# Substitutions in a minibinder against an Ignavibacterium C-GCAxxG-C-C family protein

The target was a C-GCAxxG-C-C family protein from Ignavibacterium sp., possibly a single domain of it. The binder was a 93-residue minibinder. All structures and binding effects described here, however plausible, were computed and not measured.

Target sequence: MKTISERSLELFKSGYYCSESILIAAAEKLGIESELIPRIASGFGSGIAETNGTCGAVPGAVMAIGLLCGRNHSTENIDVNFQLTKDFVENFKTVFKSTQCTALTKCNLSTIEGKKKFKNYNAICVCNDIVEKSGEILDQIFAEYYAE

Starting binder: GSLSKEEREEKERRDLAEKVRRFVGKFLERQDPAYKDAKITILSTKFDEKEQIYYVEFIAETPSGKKRLYKSSHFKIGDKIGLVSVELLKDLN

Computed backbone of the complex, before any changes:
Amino acid sequence: MKTISERSLELFKSGYYCSESILIAAAEKLGIESELIPRIASGFGSGIAETNGTCGAVPGAVMAIGLLCGRNHSTENIDVNFQLTKDFVENFKTVFKSTQCTALTKCNLSTIEGKKKFKNYNAICVCNDIVEKSGEILDQIFAEYYAE
Amino acid sequence: GSLSKEEREEKERRDLAEKVRRFVGKFLERQDPAYKDAKITILSTKFDEKEQIYYVEFIAETPSGKKRLYKSSHFKIGDKIGLVSVELLKDLN
């Protein structure tokens, strides 16, 4: 079975947003099927719909961790979910120094000029690296708390 | 295979217990290094067929002798098991 890293990058290169790609790959790894996947992740694409928000890989991974250990009721303990989510975000920041789309791509996607810069500088290579590494971090987390 | 029904069920129980100990031990250590090498003793395991979740009560004893009672939950999808939650129930000493 492909790793979340390999599968996420494959999906991203095929045209899914980074948030969608990571969520699909994680769901496949867990054997989870849902009509809500990847559609609940779509709006996080391009730094939250080109608003210079958080890089979509981050909410994609957060949702992926939710598939593993999220809760359905407000009275349920959340410590596992929060710890794994913190682990992801901290590792991501150690590697990339920021979660913000603009800081990562050096492009303001909310403007025509920023979108042109993204295309002209081939910033997609940065996004490929982000998707691949985000999947690697998830693979490490899942290896610790999930098994056949 | 060659295993009887009873032997398969015991093997499955043992395999689950090993995974549970590994997961909860790793998680507790991640939150507090004093749990490194903690002894995990499973007291009970219950399976919710509807939700496909195992509920496990266990004692964790640190090398320094601190004992605490916990409850954990684990999803099951086919043969795959994953840690969902760990909740402290009670200090025992």

The site took in the target's C-terminal end (Glu144 to Glu148), a helical face bearing Val80, Gln83 and Asp87, and the surface around Ile32, Leu68, Cys69 and Asn77. The starting binder met it with its first helix, its third and fourth strands, and the loop between those strands. Each mutant was made from the running best and compared with it.

## Mutant 1: valine 84 to glutamine

Valine 84 to glutamine was expected to leave the complex with the target essentially unchanged. On the binder's fourth strand, Val84 had rested against target Cys69. Glutamine only grazed target Leu68, Cys69, Gly70 and Val80, and its amide found no steady hydrogen-bond partner. The starting design remained the running best.

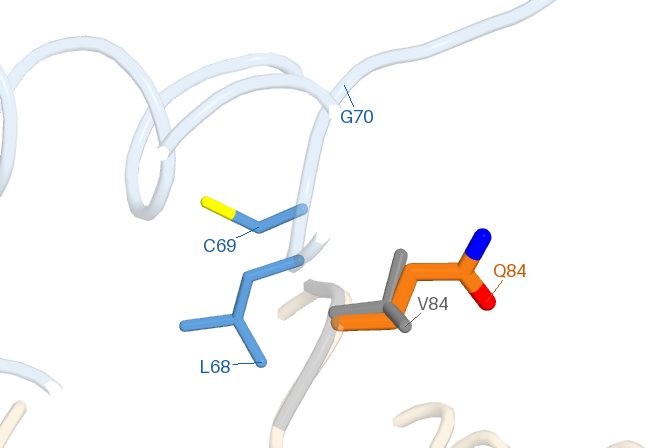
Valine 84 to glutamine near target Leu68, Cys69 and Gly70, with the old side chain gray, the new one orange and target residues blue. These views use one predicted model apiece and draw its polar contacts as dashes; some don't hold up in repeat predictions, and the text doesn't count them.

## Mutant 2: phenylalanine 23 to isoleucine, isoleucine 77 to leucine, lysine 80 to glycine

Introducing these three substitutions raised the binder's predicted affinity. In the first helix, Phe23 had covered target Glu144 through Ala147, whereas isoleucine met only Tyr145 and Ala147. In the loop, Ile77 had reached just target Ile32. Leucine settled among Leu30, Ile32, Leu68 and Tyr146, and its backbone hydrogen-bonded to Tyr146. Glycine at binder position 80 gave up lysine's hydrogen bond to the target Lys29 backbone and its packing against Tyr146 and Glu148.

Fuller burial of a hydrophobic side chain at 77 was a plausible source of the gain, but no substitution could be credited alone. All three were carried forward.

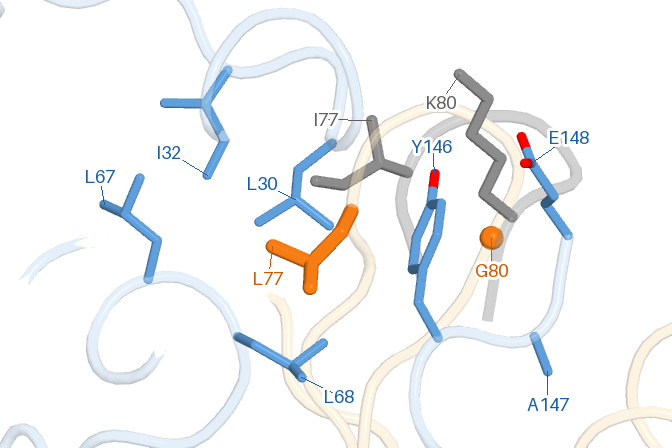
Isoleucine 77 to leucine and lysine 80 to glycine, with target Leu30, Ile32, Leu68, Tyr146 and Glu148.

## Mutant 3: leucine 77 to histidine

Predicted affinity for the leucine 77 to histidine variant went down. Histidine kept contact with target Leu30 and Tyr146 and hydrogen-bonded to the Leu67 backbone, but lost Ile32 and Leu68. The backbone bond between binder Gly78 and target Leu30 also disappeared. A polar ring seemed a poor match for this hydrophobic patch, and leucine stayed.

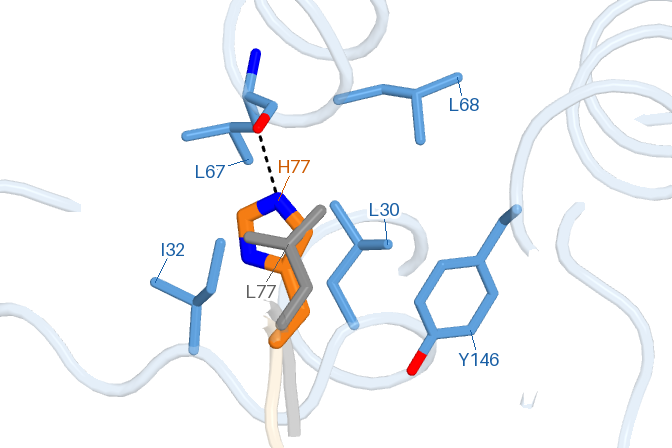
Leucine 77 to histidine among target Leu30, Ile32, Leu67, Leu68 and Tyr146.

## Mutant 4: valine 84 to glutamine

Valine 84 to glutamine, now made in mutant 2, was expected to strengthen the complex. Valine had only brushed the target in this design, while glutamine hydrogen-bonded to the backbone at target Gly70 and Asn77. These bonds had been absent in mutant 1, suggesting that the amide's value depended on how the rest of the binder positioned it. This became the running best.

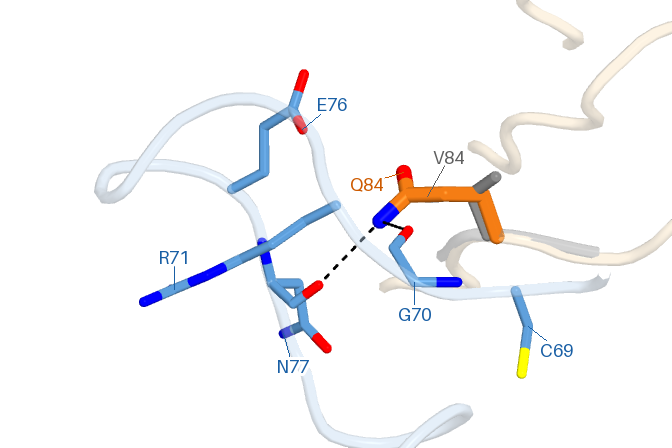
Valine 84 to glutamine beside target Cys69, Gly70, Glu76 and Asn77.

## Mutant 5: glycine 82 to alanine

Introducing alanine in place of glycine 82 lowered predicted affinity sharply. This loop glycine had lain lightly against target Leu68, Tyr145 and Tyr146. Alanine pressed on Leu68, and new polar contacts formed elsewhere, but binder Lys26, Phe27 and Leu77 lost their packing with target Tyr145, Gln83 and Ile32, respectively. The binder may have shifted, although the contacts did not explain so large a loss. Glycine was retained.

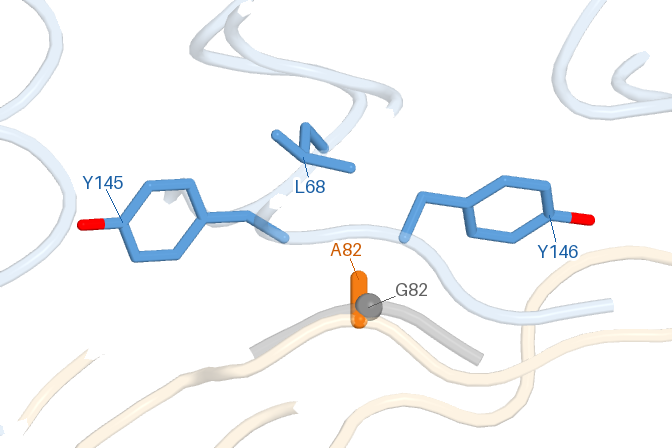
Glycine 82 to alanine with target Leu68, Tyr145 and Tyr146.

## Mutant 6: lysine 66 to arginine

Predicted affinity for the lysine 66 to arginine variant stayed about the same. Neither side chain at this third-strand position made lasting contact with the target, and the positive charge was preserved. The substitution was not kept.

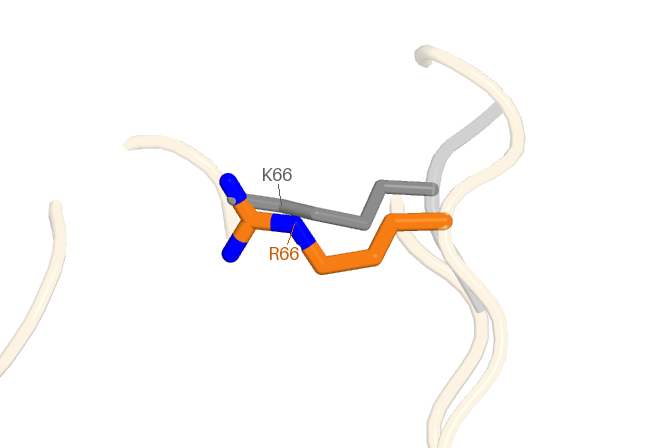
Lysine 66 to arginine, with no target residue close enough to be drawn.

## Mutant 7: glutamine 84 to isoleucine

Glutamine 84 to isoleucine was expected to weaken the complex. Isoleucine had no side-chain group to bond with the target backbone at Gly70 and Asn77, and it merely skimmed that surface, as valine had. Binder Lys26 also lost contact with target Tyr145. The result supported a preference for a polar tip at 84, and glutamine stayed.

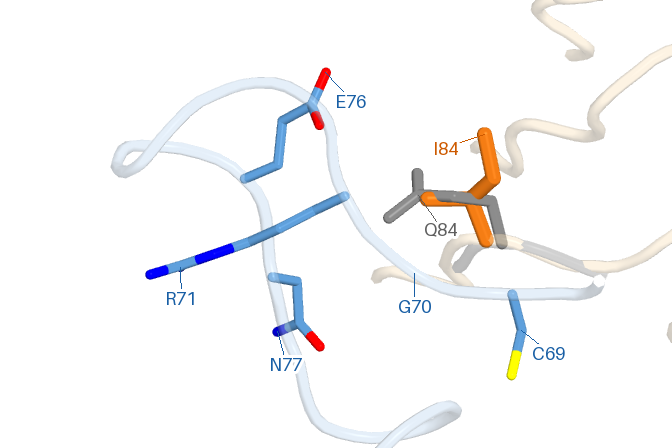
Glutamine 84 to isoleucine beside target Cys69, Gly70, Glu76 and Asn77.

## Mutant 8: aspartate 79 to glutamate

Introducing glutamate for the binder's aspartate 79 left predicted affinity about where it was. Both acids sat in the loop at the fringe of target Tyr146 and Glu148, and the extra length reached no new partner. The running best was unchanged.

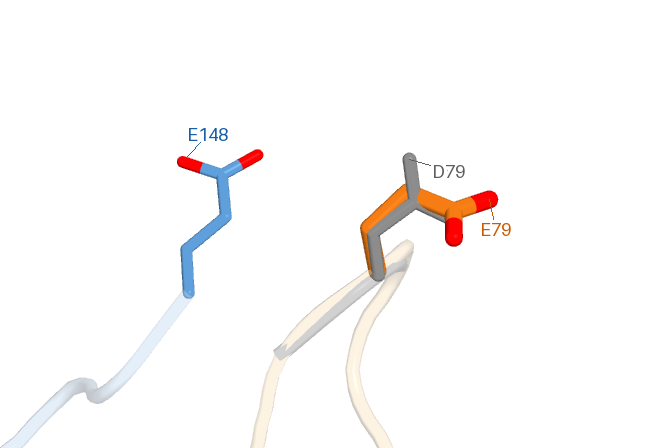
Aspartate 79 to glutamate near target Glu148.

## Mutant 9: isoleucine 81 to leucine

Predicted affinity for the isoleucine 81 to leucine variant held roughly steady. This loop residue bound target Ala147 through a backbone-to-backbone hydrogen bond, which leucine preserved, so the side chain's branching probably mattered little. Isoleucine was retained.

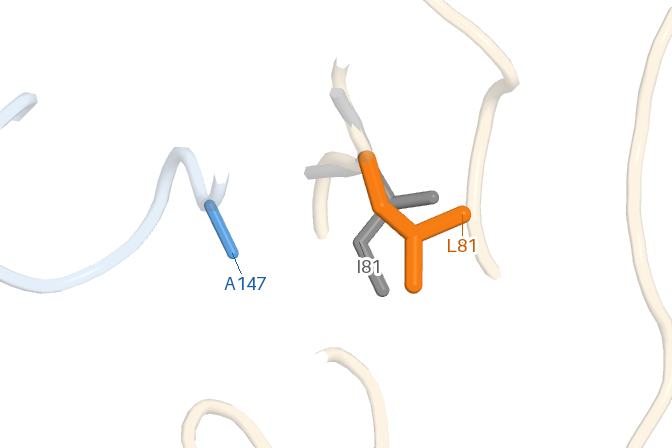
Isoleucine 81 to leucine next to target Ala147.

## Mutant 10: leucine 77 to phenylalanine

Leucine 77 to phenylalanine was expected to leave the complex about as strong. The ring contacted the same target residues as leucine: Leu30, Ile32, Leu68 and Tyr146. The backbone bonds from binder residues 77 and 78 were lost, while binder Leu83 gained one to target Tyr145. Set beside histidine, this suggested that the patch accepted a ring provided it was nonpolar. Leucine stayed.

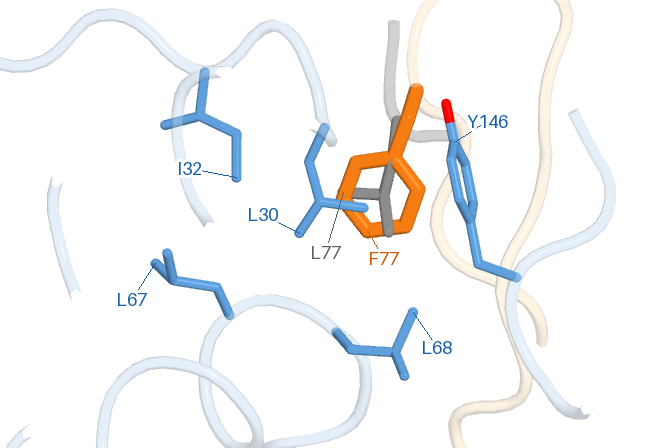
Leucine 77 to phenylalanine among target Leu30, Ile32, Leu68 and Tyr146.

## Mutant 11: phenylalanine 27 to glutamate, leucine 77 to isoleucine, glutamine 84 to asparagine

Introducing these three substitutions lowered predicted affinity greatly. The mutant could not be placed reliably on the target, so its contacts were unknown. Phe27, in the first helix, had lain against target Val80, Gln83 and Tyr145, a largely nonpolar surface where a charge would probably be costly. Isoleucine changed the branching in the patch around target Leu68, and asparagine may have been too short for glutamine's hydrogen bonds. The effects could not be separated, and none of the substitutions was kept.

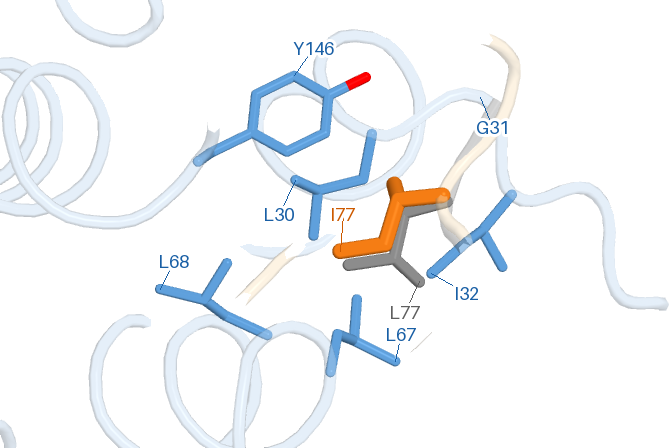
Leucine 77 to isoleucine, laid onto the earlier design's pose, with target Leu30, Ile32, Leu68 and Tyr146.

## Mutant 12: glutamine 84 to lysine

Predicted affinity for the glutamine 84 to lysine variant showed little change. Lysine traded the bonds to the target backbone at Gly70 and Asn77 for a salt bridge with target Glu76, and binder Leu83 gained a backbone bond to target Tyr145. One long polar side chain could apparently stand in for another here. Glutamine was retained.

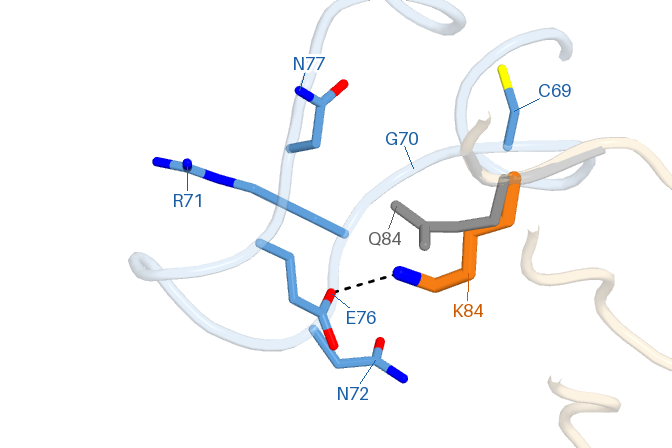
Glutamine 84 to lysine beside target Gly70, Glu76 and Asn77.

## Mutant 13: glycine 82 to tryptophan

Glycine 82 to tryptophan was expected to leave the strength of the complex largely unchanged. Where glycine had made only glancing contact, tryptophan lay against target Leu30, Leu68 and Tyr146 and hydrogen-bonded to the Phe142 backbone. Binder Phe75 moved from target Cys69 and Gly70 to Leu30, and binder Glu51 lost its bond to target His73.

Gains and losses may have cancelled. Since a much larger residue was tolerated, simple lack of room could not account for the alanine result. Glycine stayed.

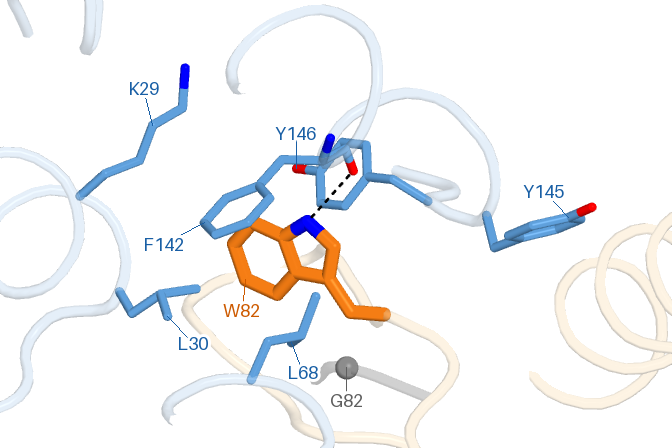
Glycine 82 to tryptophan with target Leu30, Leu68, Phe142 and Tyr146.

## Mutant 14: isoleucine 23 to valine

Introducing valine for isoleucine 23 raised predicted affinity. In the running best, this helix residue had contacted target Tyr145, Tyr146 and Ala147, whereas valine met Tyr145 alone. The contacts did not explain the gain, though a smaller side chain may have let the target's C-terminal end sit more comfortably. This became the running best.

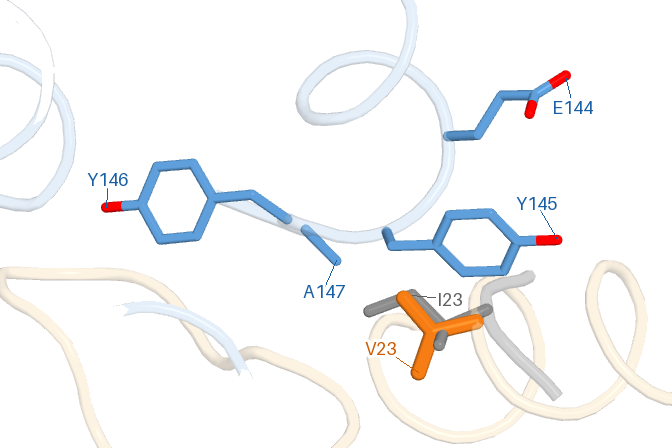
Isoleucine 23 to valine against target Glu144, Tyr145, Tyr146 and Ala147.

## Mutant 15: isoleucine 81 to valine

Predicted affinity for the isoleucine 81 to valine variant stayed about level. The backbone bond to target Ala147 persisted, as it had with leucine, again suggesting that the main chain did the work here. The substitution was not carried forward.

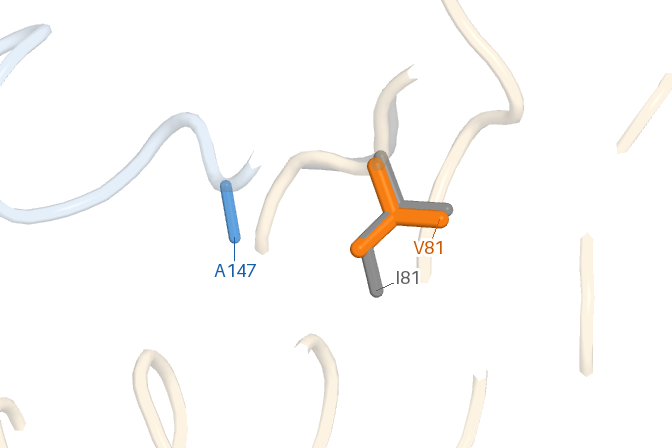
Isoleucine 81 to valine next to target Ala147.

## Mutant 16: phenylalanine 27 to tryptophan, isoleucine 81 to arginine, leucine 83 to tyrosine

These three substitutions together were expected to weaken the complex severely. No trustworthy bound arrangement emerged. Binder Phe27 and Leu83 had both leaned on target Val80 and Tyr145, so enlarging both may have crowded that surface. Arginine also added a charge to the loop residue that paired with target Ala147. No single cause could be assigned, and the mutant was set aside.

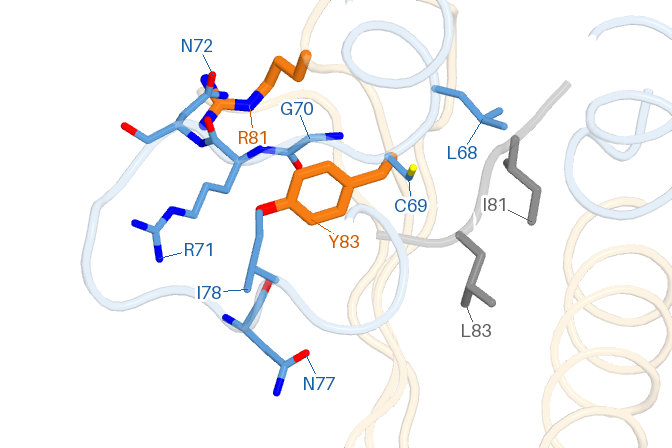
Leucine 83 to tyrosine and isoleucine 81 to arginine, laid onto the earlier design's pose, with target Leu68 through Asn72, Asn77 and Ile78.

## The best design and what the target wanted

Mutant 14 was the best overall, with a confidently modelled interface and far better predicted binding than the start. It carried phenylalanine 23 to valine, isoleucine 77 to leucine, lysine 80 to glycine and valine 84 to glutamine.

Final binder: GSLSKEEREEKERRDLAEKVRRVVGKFLERQDPAYKDAKITILSTKFDEKEQIYYVEFIAETPSGKKRLYKSSHFKLGDGIGLQSVELLKDLN

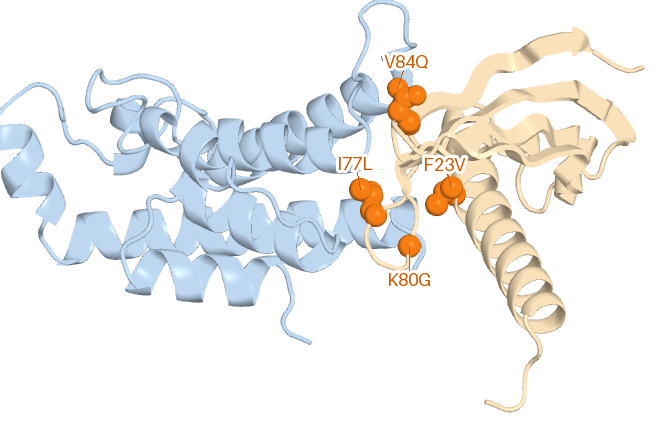
The final complex, with the target pale blue, the binder pale orange and side chains that differ from the start as orange spheres.

The predictions favored a hydrophobic side chain at binder position 77, leucine or phenylalanine, against target Leu30, Ile32, Leu68 and Tyr146. At 84 they favored a long polar one: glutamine for the target backbone at Gly70 and Asn77, or lysine for target Glu76. At 23, beside target Tyr145, valine was preferred to isoleucine.

Binder Phe27 and Leu83 covered target Val80 and Tyr145, and binder Arg30 formed a salt bridge with target Asp87, although none of these was tested alone. Backbone bonds from binder residues 78 and 81 held target Leu30 and Ala147, and isoleucine, leucine and valine all served at 81. Conservative changes at binder positions 66 and 79 made little difference.

The predictions argued against histidine at 77, short branched hydrophobic residues at 84, and alanine at 82, where glycine or tryptophan was acceptable. Both mutants that replaced Phe27 fared very poorly, but each carried other substitutions, so keeping it was a precaution and not a demonstrated requirement.